Designing a minibinder against a YopX family protein

The target is a bacterial YopX family protein, possibly a single domain of it. The site is an exposed β-strand and the sheet and loops beside it.

Target sequence: MRKIIFRAKKTADKEWVLGGYVQAIQTDKETGFNKDTHFVMENNGLANEVDPETVCQYTGLTDKNGRKIFEGDICDFSVFDYNGSDTKYKGVVVYTGSRFMLWKSEKSEYYGSDGGFDLDWVVGQDDEFEIIGNIFYNPELIGD

Starting design, a 78-residue minibinder: MSNEEELVALIEEINEETNYDFQVQIESSDEENIFSQLSKSLKDYKKVEKKGGKDEDDEELAAEIIASLLGLYKKKKK

The binder's strand pairs with the target's strand between Y21 and T27, while its second and third helices cover the target's M41 and F39. All structures and outcomes here come from computational prediction, not measurement. Each mutant is compared with the parent, the best design up to that point.

Against the target, the I34F form is predicted to perform worse than the parent. In the second helix, isoleucine rests against target G20 and M41. Phenylalanine keeps M41 but trades G20 for V22, and binder S29 loses its backbone pairing with target I4. The larger ring probably nudges the binder out of position.

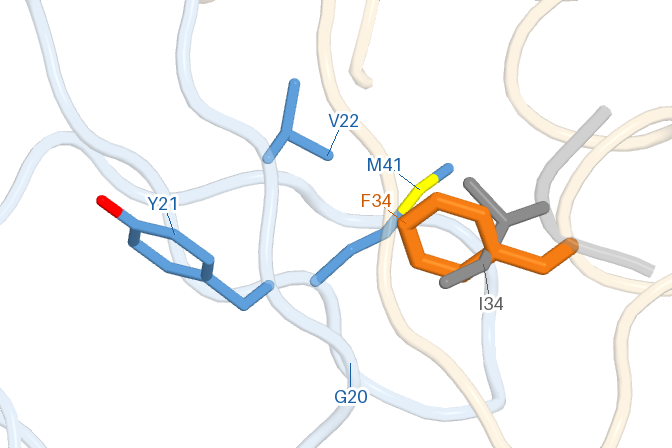
I34F beside target G20, V22 and M41, with the old side chain gray, the new one orange and the target blue. The close-ups each come from a single predicted structure, whose polar contacts are dashed; the description keeps to bonds found in a majority of the models.

Variant Q37N+A63K has a predicted affinity similar to the parent's. Also in the second helix, the shorter asparagine keeps target G45 but no longer reaches M41. Position 63, in the third helix, makes no consistent contact as either residue. The parent is kept.

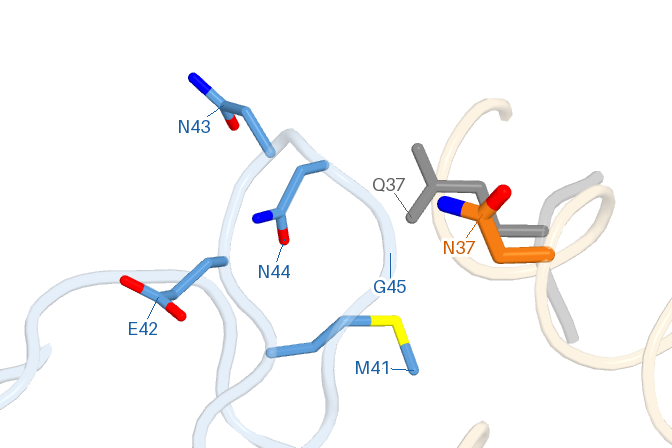
Q37N near target M41, N44 and G45.

My read on S29L is a probable loss of predicted affinity. This loop serine touches target I4, pairs with its backbone and makes a further hydrogen bond to it. Leucine keeps only the pairing and leans on target K3, while binder Q37 loses target M41. A small polar side chain seems better suited to this exposed backbone.

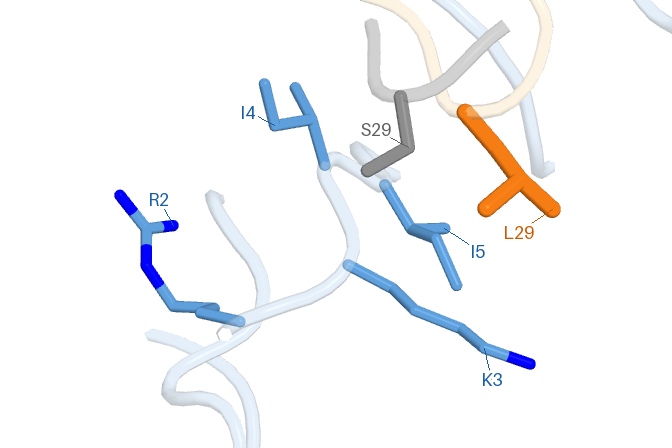
S29L beside target K3 and I4.

The N19K+F22K form is predicted to perform far worse than the parent. The model cannot place it reliably. Loop residue N19 had hydrogen-bonded to target D28 and K29, and strand residue F22 lay against target Q26. Lysines near the target's own K29 may be unwelcome, but neither substitution is tested alone.

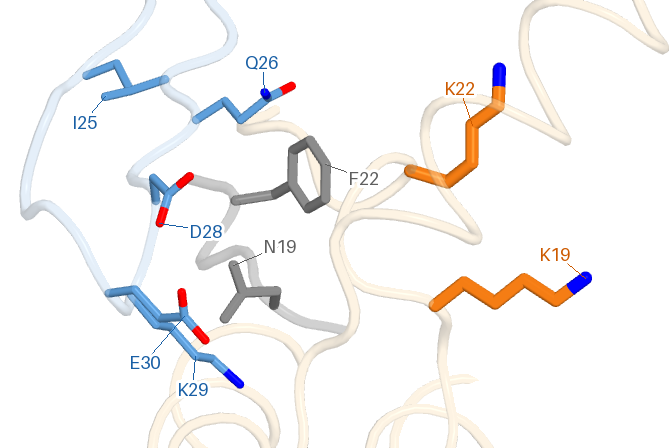
N19K+F22K laid onto the parent's pose, near target Q26, D28 and K29.

For E27M, predicted affinity is about level with the parent's, so it is not adopted. Like glutamate, methionine at this strand position lies against target F6 and Y21 and pairs with the Y21 backbone. The negative charge appears dispensable.

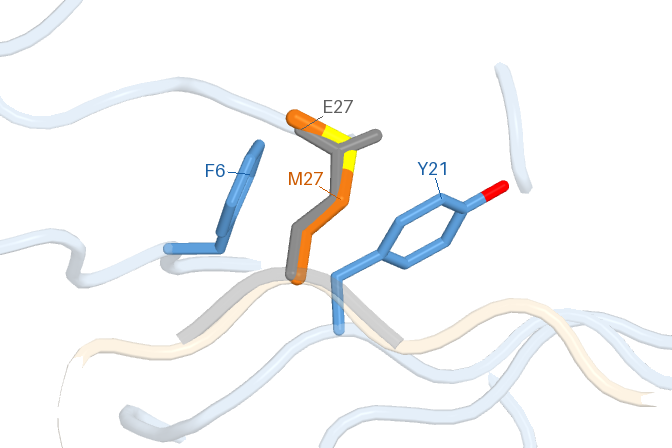
E27M beside target F6 and Y21.

Y20E probably costs affinity, going by the prediction. At the start of the strand, tyrosine covers target Q26 and D28. Glutamate gives up both and bonds to the target K29 backbone, while binder N15, T18 and N19 lose their bonds to that residue. Losing the ring and placing an acid near D28 could both contribute.

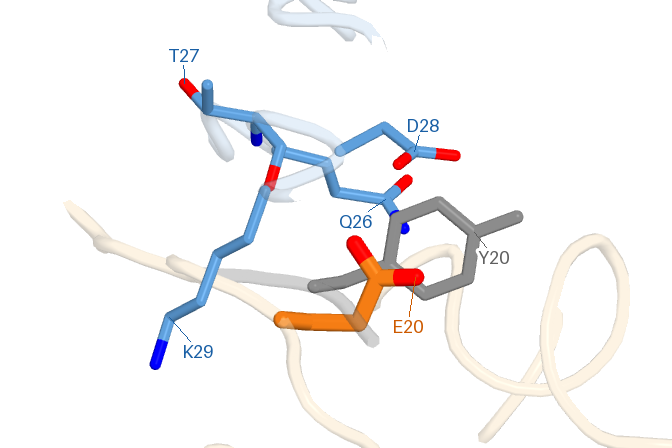
Y20E near target Q26, D28 and K29.

The V24T form is expected to bind less well than the parent. Valine in mid-strand only grazes target V22 and Q23, and threonine grazes Q23 alone. Binder I66 gains target Q26, but S29 loses its pairing with target I4. The slight local contacts do not explain the loss.

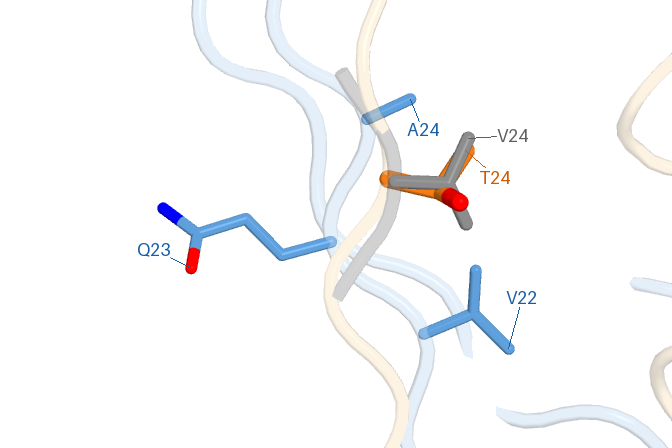
V24T near target V22 and Q23.

Variant L70M has a higher predicted affinity and becomes the parent. In the third helix, leucine touches target F39 and E49, whereas methionine here touches only F39. The contacts do not account for the gain, though a flexible sulfur-containing chain may settle better against the aromatic ring.

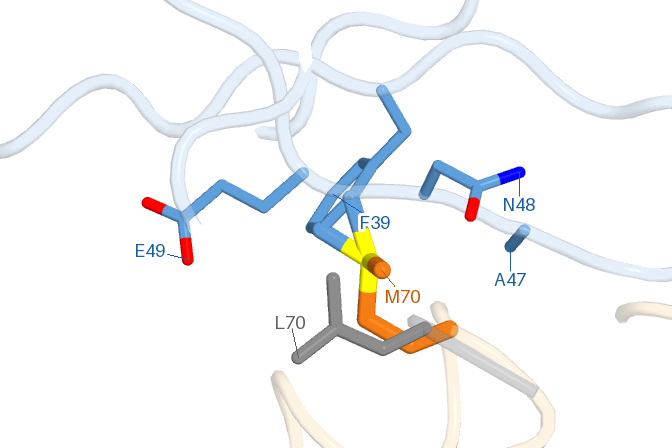
L70M near target F39, A47 and E49.

I read Q25D as a large loss of predicted affinity. The glutamine pairs through its backbone with target Q23, and the mutant has no dependable bound structure. Aspartate is a poor strand former, so it plausibly undermines the pairing even though the bonds belong to the backbone.

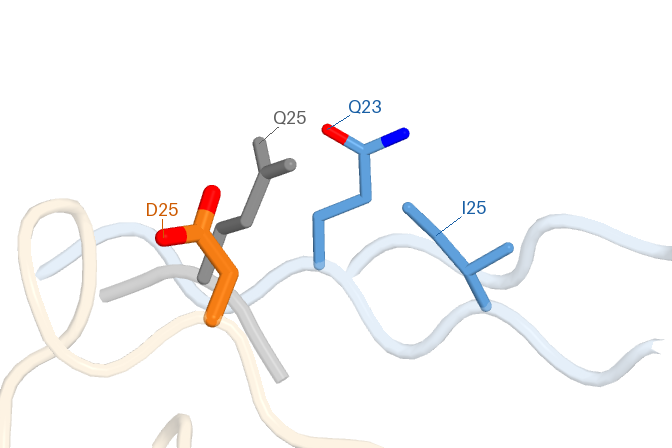
Q25D laid onto the parent's pose, beside target Q23 and I25.

Against the target, D21G+S29K is predicted to perform far worse than the parent. No convincing complex emerges. D21 had paired with target T27 and touched K29, while S29 held target I4. Glycine may loosen one end of the strand as lysine disturbs the other, near the target's basic R2 and K3.

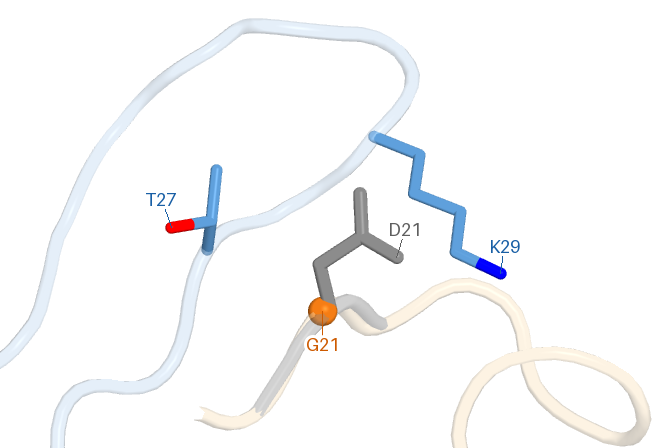
D21G near target T27 and K29.

Variant I34V+L38H has a much lower predicted affinity than the parent. Its position on the target becomes uncertain. Both original helix residues contact target M41, and I34 also meets V22. Shrinking one and making the other polar probably spoils this hydrophobic cluster, though their shares cannot be separated.

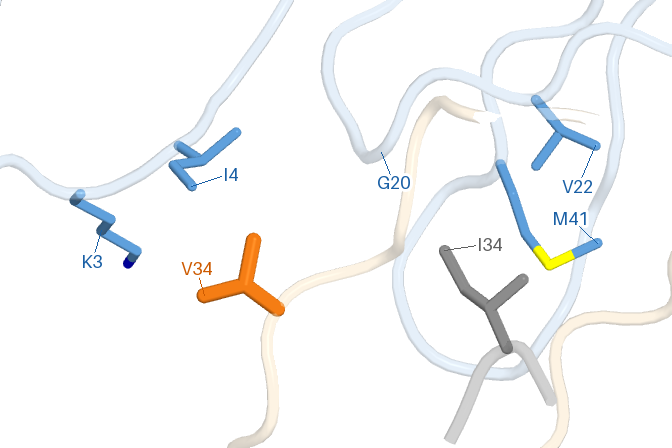
I34V laid onto the parent's pose, near target G20, V22 and M41.

My read on Q37H is a probable gain in predicted affinity, and it is carried forward. In this parent, glutamine touches only target G45, whereas histidine reaches M41, N44 and G45. A flat, polar ring seems well matched to the boundary between a hydrophobic patch and a polar loop.

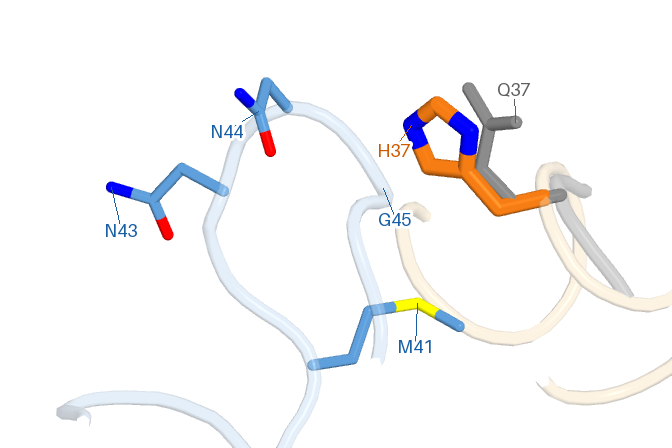
Q37H beside target M41, N44 and G45.

The D21K+A62L form is predicted to perform worse than the parent. Lysine keeps the backbone pairing with target T27 but loses target K29, perhaps because like charge replaces opposite charge. In the third helix, leucine meets target Q26 more fully than alanine did. Binder S29 and I66, however, lose packing against target I4 and T37, respectively.

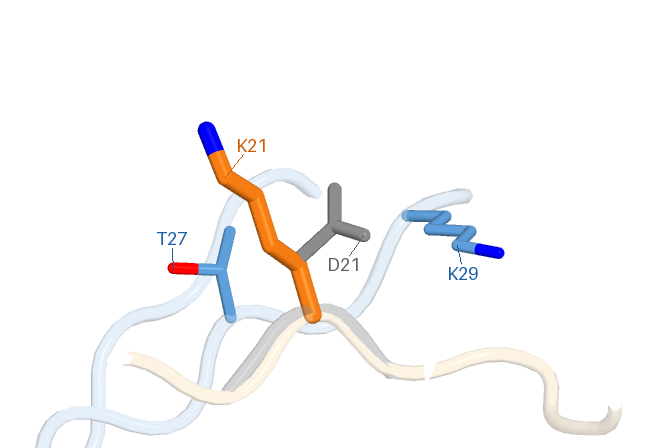
D21K near target T27 and K29.

For E27Q+L72K, predicted affinity is higher, making this the new parent. Glutamine keeps target F6 and the Y21 backbone pairing, but loses packing with Y21. In the loop after the third helix, lysine hydrogen-bonds to the backbone of target A47, where leucine had no lasting contact. Binder H37 loses target N44. The new bond is a plausible source of the gain, but neither substitution is isolated.

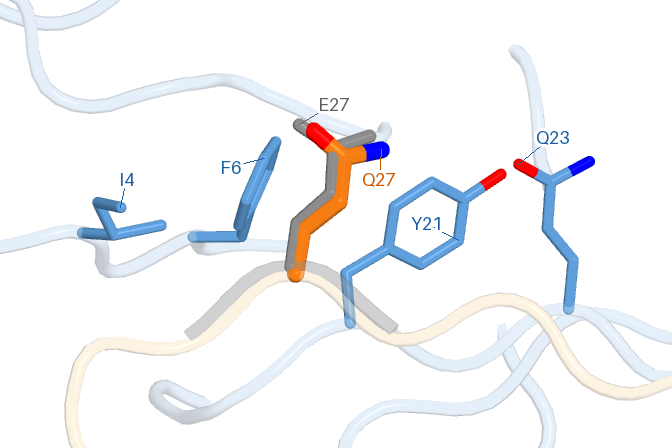
E27Q beside target F6 and Y21.

Y20F probably makes no real difference to predicted affinity, and tyrosine stays. Both rings lie against target D28. Taken with Y20E, this suggests that the ring matters more than its hydroxyl.

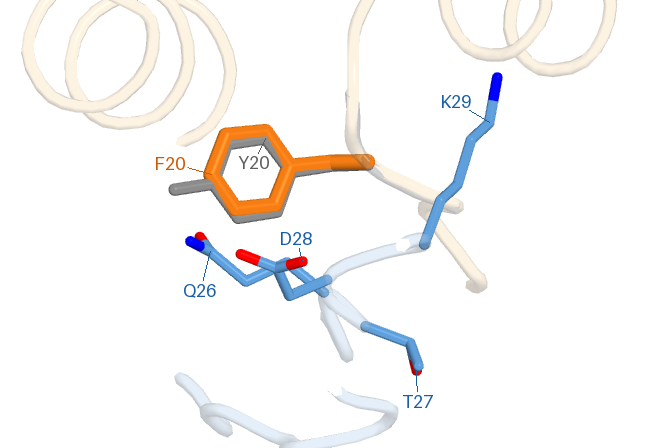
Y20F near target Q26 and D28.

The Q27L+L69Y form is expected to bind far less well than the parent. Leucine retains the contacts of position 27 and adds packing with target Y21. In the third helix, L69 skims target A24, F39 and M41, but tyrosine skims only A24. Binder Y20 gains target Q26, while Q25, L38 and M70 lose target I25, F39 and E49, respectively. Since methionine was tolerated at 27, I suspect the bulky tyrosine, without proof.

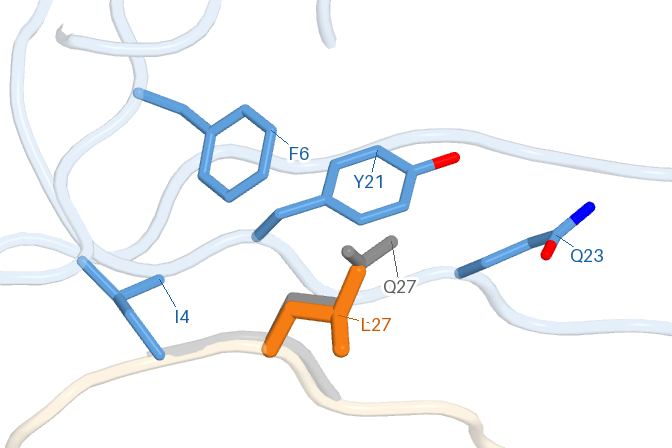
Q27L beside target F6 and Y21.

Variant H37Q+M70D has a lower predicted affinity than the parent. Glutamine keeps target M41 and G45 but undoes an earlier gain. Aspartate still touches target F39 and bonds to the E49 backbone, yet it loses A47 and sits close to E49's negative charge. Binder L38 also loses target F39, and K72 its bond to target A47. Both substitutions may contribute.

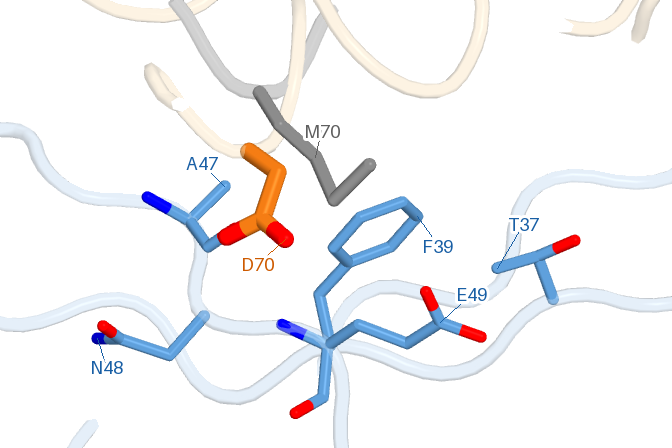
M70D near target F39, A47 and E49.

The best design overall carries E27Q+Q37H+L70M+L72K. It is predicted to bind far better than the starting design, with a confidently modelled interface.

Final sequence: MSNEEELVALIEEINEETNYDFQVQIQSSDEENIFSHLSKSLKDYKKVEKKGGKDEDDEELAAEIIASLMGKYKKKKK

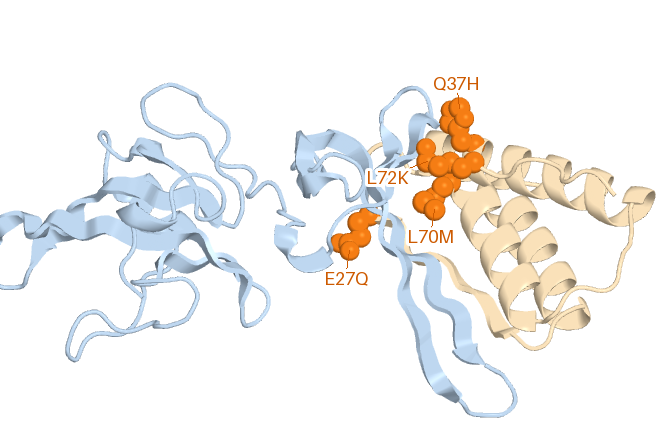
The final complex, with the target pale blue, the binder pale orange and the side chains that differ from the start as orange spheres.

The predictions favor an intact binder strand, with positions 21, 23, 25 and 27 paired to target T27, I25, Q23 and Y21. At one end they favor an aromatic ring at 20 against target D28, with N19 and D21 kept beside target K29. At the other, they favor serine at 29 against target I4. Position 27 accepts glutamate, methionine or glutamine.

On the helices, they favor aliphatic I34 and L38 over target M41, histidine at 37 by target G45, and methionine at 70 against target F39. Lysine at 72, reaching the target A47 backbone, is worth keeping alongside Q27. They disfavor aspartate at 25, threonine at 24, glutamate at 20, leucine at 29 and phenylalanine at 34. On the weaker evidence of paired substitutions, also avoid glycine in the strand, lysines near target K29, histidine at 38, tyrosine at 69 and an acid beside target E49.